The target is the HSF-type DNA-binding domain-containing protein of Thlaspi arvense, possibly just one domain of it: MVQSFQSGLNSFFVRLYQIVDDPSSDSIVSWSQTNDSFVLWDLGAFRTRILPKSTEFGRNISEFVSELRYQRFKQFGRFEFGRRDFVKSKLLKKKVEMFDAKRQAKKAKAKAKKARKQVENLFQNLQI

The starting nanobody, numbered sequentially rather than by an antibody scheme, is: EVQLVESGGGLVQAGGSLRLSCVASGITLSDYPSAWYRQPPGNERDWVATILNSQTNYADSVKGRFTVSRDNAKNTLYLQMNSLEPEDTATYYCWDQKHDIWGQGTLVTVSS

All structures and binding effects here are computed predictions, not measurements.

In the binder's CDR2, Leu52 rests against the target's Trp41 and Phe79. Does p.Leu52Phe favour binding or disfavour it? The prediction disfavours it, and the starting sequence remains the working design. The candidate cannot be placed reliably on the target, so its contacts are unknown. A rigid phenyl ring may fit less easily than a branched leucine against those two aromatic residues.

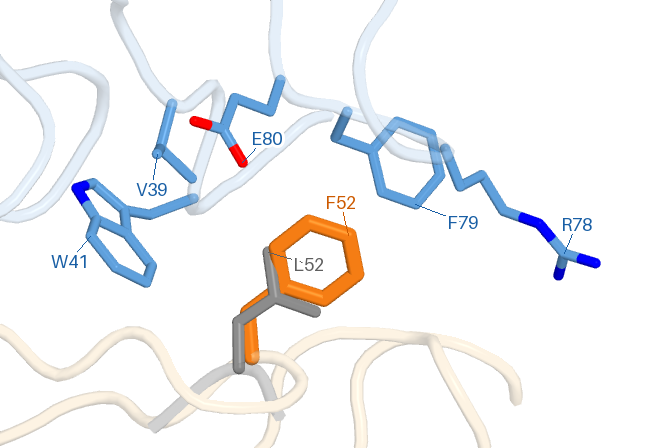
The site of p.Leu52Phe near target Trp41 and Phe79, with the old side chain gray, the new one orange and target residues blue. Here and below, any dashes link polar atoms that lie close in one sampled model; the description keeps to bonds found in a majority of the models.

Thr50, also in the binder's CDR2, lies against target Trp41. How does p.Thr50Asp change binding? It is predicted to erode binding severely and is discarded. No dependable binding arrangement emerges. Burying a carboxylate beside an indole ring is probably costly, especially near the target's acidic Asp26.

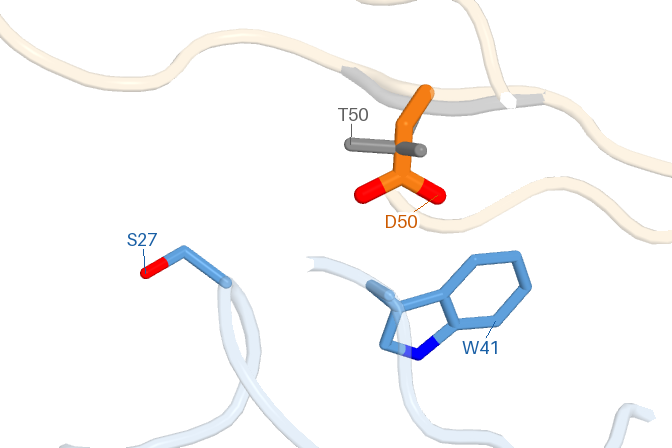
The p.Thr50Asp candidate overlaid on the earlier design's pose, with target Ser27 and Trp41.

The binder's CDR2 residue Thr56 hydrogen-bonds to target Gln33. Is binding tighter, looser or the same with p.Thr56Trp? Tighter, in the model, and this becomes the working design. Trp56 lies against Gln33 and hydrogen-bonds to it through its own backbone. Binder Gln55 gives up its bond to target Glu80 and settles against Ser32 and Val39. Binder Asn57 loses its bond to the backbone of target Asp26, while binder Asp60 is no longer close to that like charge. The broad indole probably helps by covering Gln33, though the rearrangement may contribute.

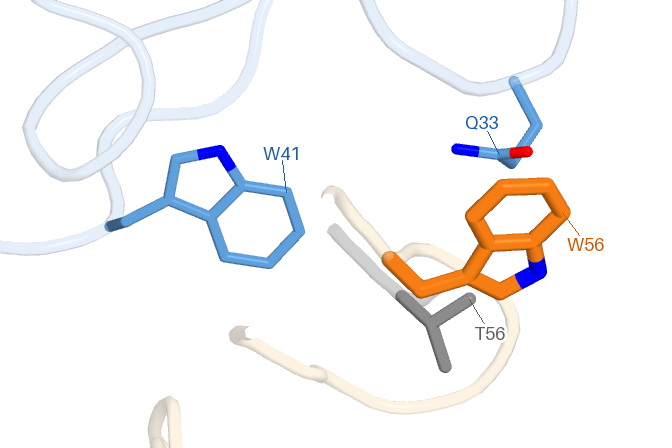
The p.Thr56Trp mutation beside target Gln33 and Trp41.

In CDR3, the binder's Trp95 leans on target Asp42. Does p.Trp95Phe make the nanobody bind better? No, it is expected to bind worse, so tryptophan stays. Phe95 has no lasting contact with the target. Binder Asn57 regains its bond to target Asp26, but binder Asp60 again approaches that negative charge. A single ring may be too short to reach Asp42.

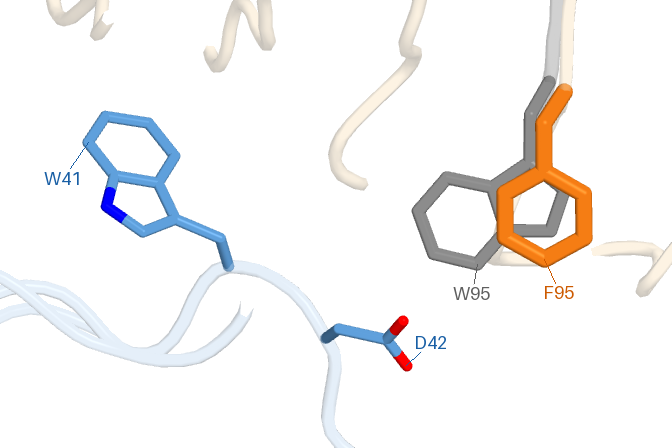
The p.Trp95Phe mutation beside target Trp41 and Asp42.

Pro33, in the binder's CDR1, nestles against target Trp41 and Phe79. Does p.Pro33Ala reduce binding? Yes, the predicted loss is large, and the mutation is dropped. Ala33 only grazes Trp41 and no longer meets Phe79. Binder Gln55 picks up contact with target Glu80, but binder Gln97 loses its hydrogen bond to the backbone of target Leu43. Proline's compact ring likely supplies both a close fit to the aromatics and a restraint on the loop.

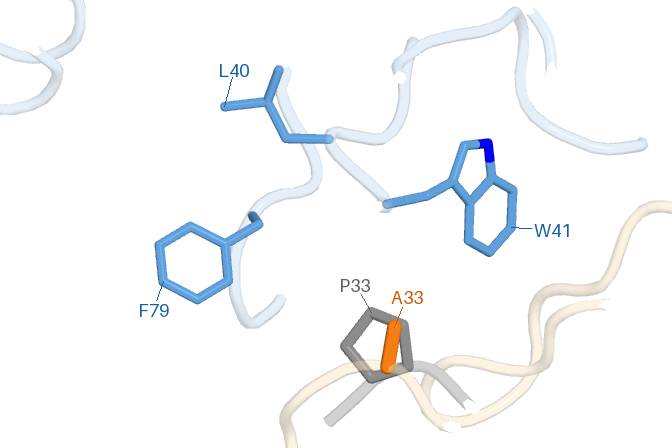
The p.Pro33Ala mutation with target Leu40, Trp41 and Phe79.

The binder's Lys98, in CDR3, has no consistent contact with the target. Is p.Lys98Gln enhancing, neutral or detrimental for affinity? It is computed to be enhancing and joins Trp56 in the working design. Gln98 makes no consistent contact either, and nothing shifts elsewhere, so the contacts do not explain the gain. Removing a positive charge could act indirectly, but that is conjecture.

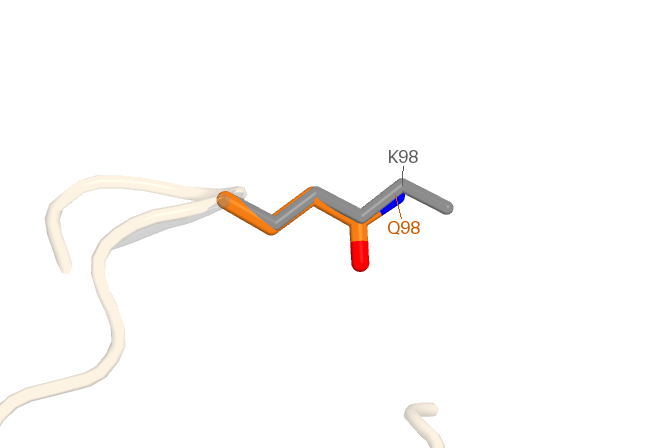
The site of p.Lys98Gln, with no target residue near enough to be drawn.

Binder Trp95 still rests on target Asp42. Does p.Trp95Tyr favour binding or disfavour it? The model strongly disfavours it, and the working design is unchanged. Tyr95 fails to hold on to the target, although binder Asn57 gains contacts with target Trp41 and the Asp26 backbone. Since phenylalanine also loses Asp42, the size and shape of the indole seem to matter more than aromatic character alone.

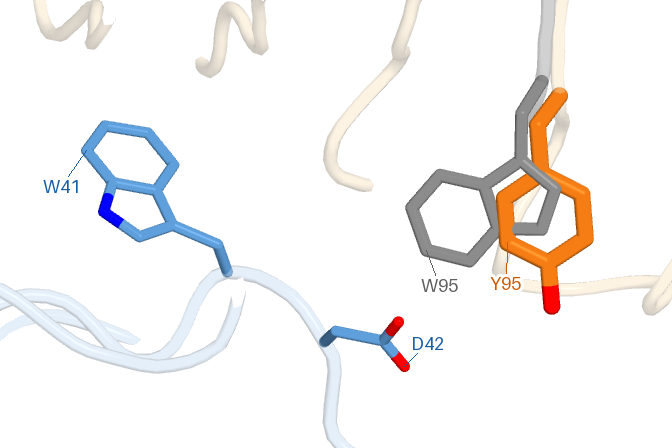
The p.Trp95Tyr mutation beside target Trp41 and Asp42.

Binder Pro33 sits against target Trp41 and Phe79, so how does the bulkier p.Pro33Leu change binding? It erodes predicted binding sharply and is set aside. The model finds no trustworthy placement for this candidate. With both a smaller and a larger nonpolar residue faring poorly, the position probably depends on proline's particular shape or backbone restraint.

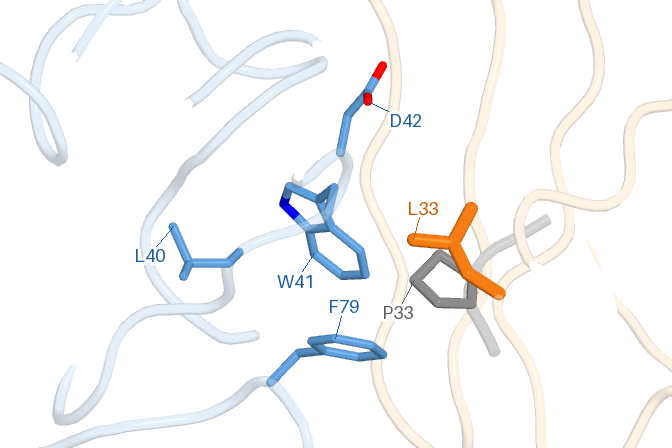
The p.Pro33Leu mutation among target Leu40, Trp41, Asp42 and Phe79.

The binder's CDR1 residue Asp31 forms a salt bridge with target Arg78 in the starting design, but in the working design it merely brushes Arg78 and Phe79. Is binding tighter, looser or the same with p.Asp31Glu? About the same, by prediction, so aspartate is retained. Glu31 makes only glancing contact with Phe79, and its extra length does not restore the salt bridge. This position now appears peripheral.

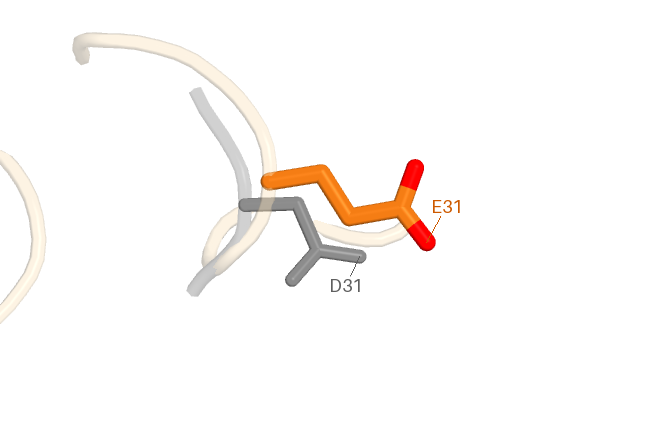
The site of p.Asp31Glu, with no target residue within drawing range.

Next along CDR1, binder Tyr32 hydrogen-bonds to target Arg78 and lies against both Arg78 and Phe79. Does p.Tyr32Arg improve binding? No, modelled binding is far worse, and tyrosine stays. Arg32 still touches Phe79 but brings a positive charge close to Arg78. Binder Asn57 and Gln97 gain contacts with target Trp41, while binder Gln55 leaves target Ser32. Losing tyrosine's ring and hydrogen bond is the likely cost, perhaps compounded by repulsion.

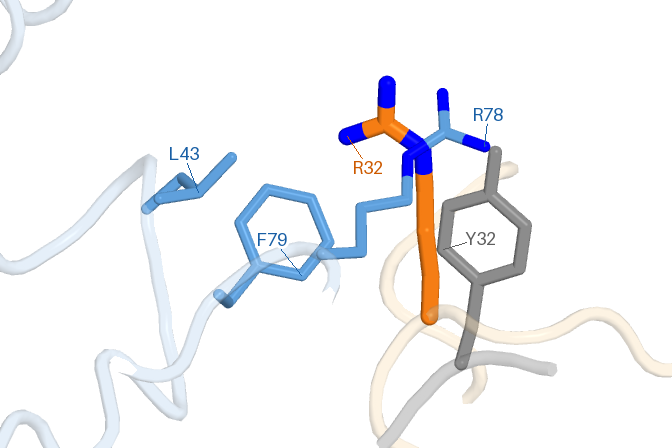
The p.Tyr32Arg mutation with target Leu43, Arg78 and Phe79.

Binder Trp56 covers target Gln33. Does p.Trp56Asn reduce binding? Yes, the computed drop is steep, and Trp56 is kept. Asn56 only skims target Gln33 and Trp41. Binder Gln55 swings from target Ser32 and Val39 back to Glu80, and binder Asn57 gains contacts with target Asp26 and Trp41. Threonine and asparagine both trail tryptophan, which suggests that broad surface counts for more here than a small polar group.

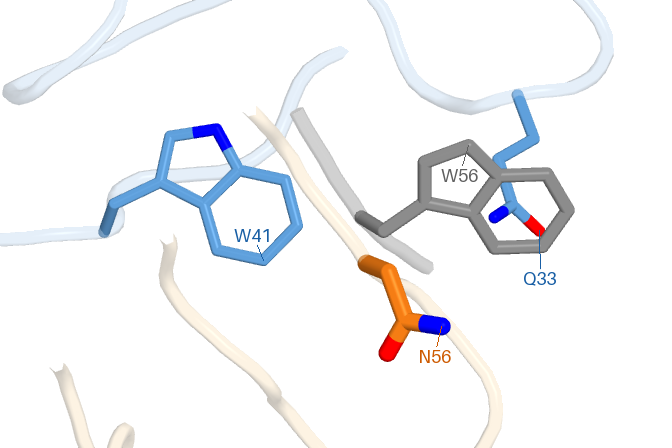
The p.Trp56Asn mutation beside target Gln33 and Trp41.

Binder Tyr32 engages target Phe79 and Arg78, hydrogen-bonding to the latter. Is p.Tyr32Leu enhancing, neutral or detrimental? The prediction is strongly detrimental, and it is not adopted. Leu32 keeps Phe79 but loses Arg78. In CDR2, Ser54 gains a backbone hydrogen bond to target Gln33, Asn57 gains target Asp26 and Trp41, and Gln55 loses target Ser32. Leucine is uncharged, so repulsion cannot explain both losses at this position; tyrosine's hold on Arg78 is probably what matters.

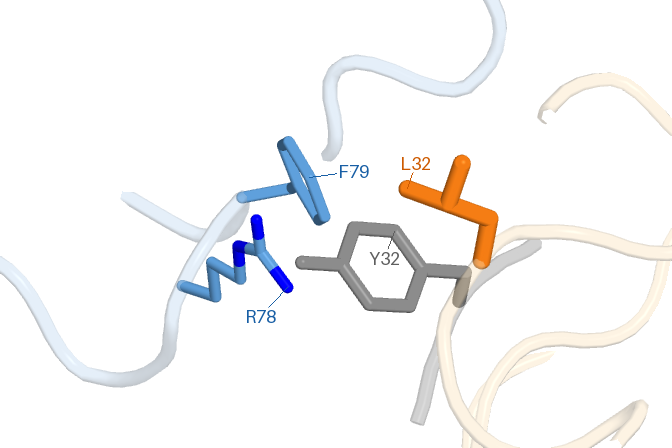
The p.Tyr32Leu mutation beside target Arg78 and Phe79.

Binder Thr50 touches target Trp41. Does p.Thr50Asn favour binding or disfavour it? The prediction favours it, and Asn50 enters the working design alongside Trp56 and Gln98. It keeps the Trp41 contact and adds hydrogen bonds to the backbone of target Asp26 and Ser27. Binder Asn57 now meets Trp41 and bonds to the Asp26 backbone, while binder Gln97 bonds to the Trp41 backbone. Asparagine's neutral amide can donate hydrogen bonds to backbone carbonyls, which aspartate's carboxylate cannot, and this likely explains why such similar shapes fare so differently.

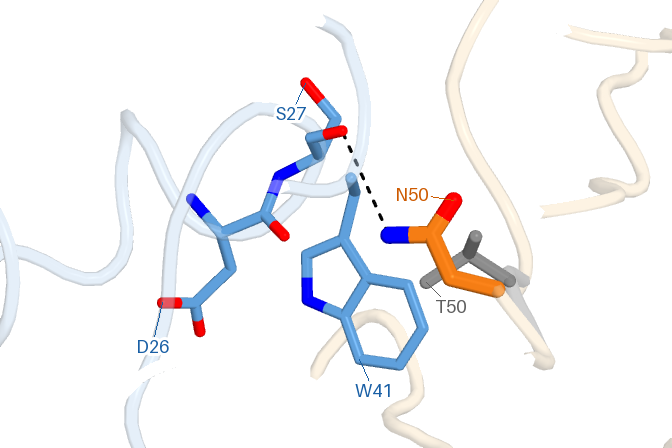
The p.Thr50Asn mutation with target Asp26, Ser27 and Trp41.

In CDR3, binder Gln97 hydrogen-bonds to the backbone of target Trp41 and rests against Leu43. How does p.Gln97Phe change binding? It is expected to erode binding heavily, so glutamine remains. The candidate yields no credible docked arrangement. A phenyl ring cannot replace the amide's hydrogen bond and may crowd the target's backbone.

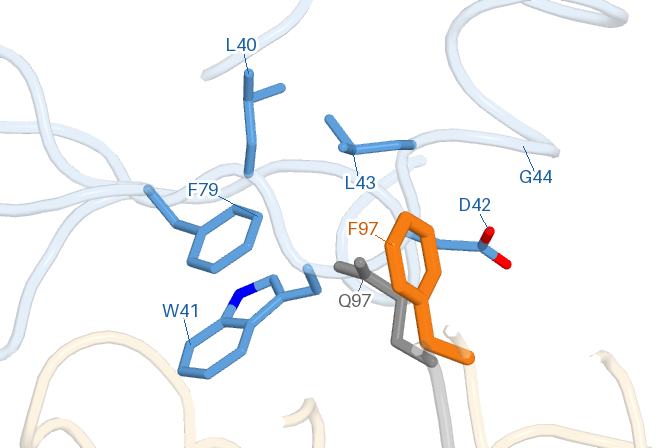
The p.Gln97Phe candidate overlaid on the earlier design's pose, near target Trp41, Asp42, Leu43 and Phe79.

The binder's Asn53, in CDR2, makes no persistent target contact. Is binding tighter, looser or the same with p.Asn53Asp? Much looser, as modelled, and the mutation is rejected. The complex becomes too uncertain to read. There is no lost contact to blame, though a new negative charge near target Glu80 could be unfavourable.

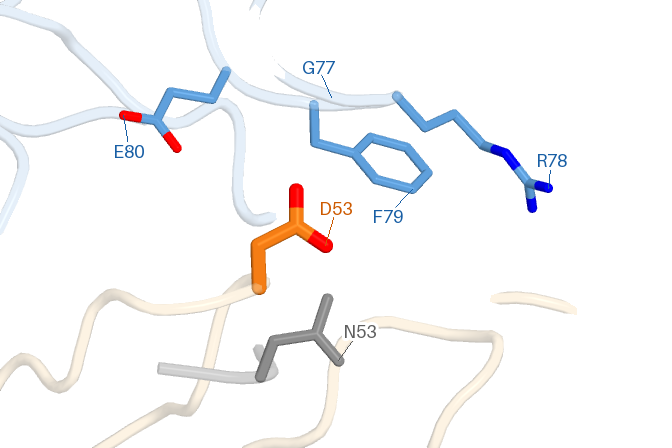
The p.Asn53Asp candidate overlaid on the earlier design's pose, near target Arg78, Phe79 and Glu80.

Ser30, in the binder's CDR1, also lacks a regular partner on the target. Does p.Ser30Glu make the nanobody bind better? No, predicted binding falls a long way, and serine stays. No reliable complex is found, and the contacts offer no explanation. An effect on the loop carrying binder Tyr32 and Pro33 is possible.

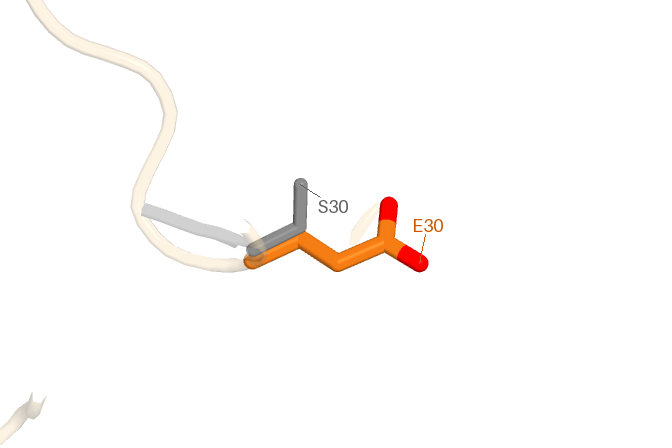
The p.Ser30Glu candidate overlaid on the earlier design's pose, with no target residue close enough to show.

The binder's His99, in CDR3, forms no stable contact with the target. Does p.His99Glu reduce binding? Yes, greatly, according to the prediction, and histidine is retained. The binder's placement is again uncertain, and the contacts leave the loss unexplained. The added negative charge or a change in loop shape might be responsible.

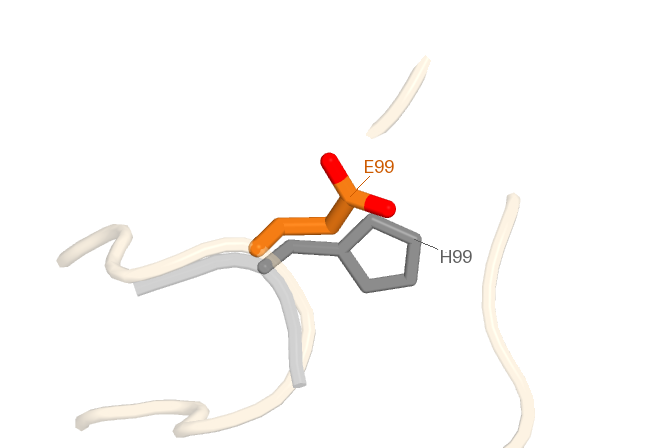
The p.His99Glu candidate overlaid on the earlier design's pose, with no target residue near enough to appear.

The best design overall carries p.Thr50Asn+p.Thr56Trp+p.Lys98Gln. It is predicted to bind far better than the starting nanobody, and its interface is modelled with confidence.

Its sequence is: EVQLVESGGGLVQAGGSLRLSCVASGITLSDYPSAWYRQPPGNERDWVANILNSQWNYADSVKGRFTVSRDNAKNTLYLQMNSLEPEDTATYYCWDQQHDIWGQGTLVTVSS

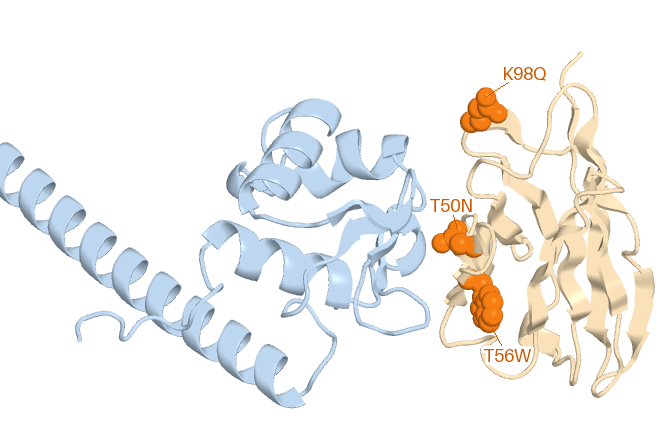
The whole final complex, with the target pale blue, the binder pale orange and the side chains that differ from the start as orange spheres.

For this target, the predictions favour a binder that closely covers the aromatic pair Trp41 and Phe79. Binder Pro33 and Leu52 do this with compact nonpolar side chains, while Tyr32 provides a ring and a hydrogen bond for target Arg78. Tryptophan is preferred at binder position 56, over target Gln33, and at 95, against target Asp42. Framework Trp47 rests on target Asp26 and Ser27, although no candidate tests it.

Around these contacts, the predictions favour neutral amides that hydrogen-bond to the target's backbone: binder Asn50 to Asp26 and Ser27, and Gln97 to Trp41. The untested binder residues Asn57 and Gln55 do likewise with target Asp26 and Gln33. Glutamine is also preferred to lysine at binder position 98, for no evident structural reason, and either acid serves at 31.

On the binder, the predictions argue against smaller side chains at 56 and 95, replacing Pro33 or Tyr32, and phenylalanine at 52 or 97. They also argue against new acidic residues at 30, 50, 53 and 99, even though of these only position 50 steadily touches the target.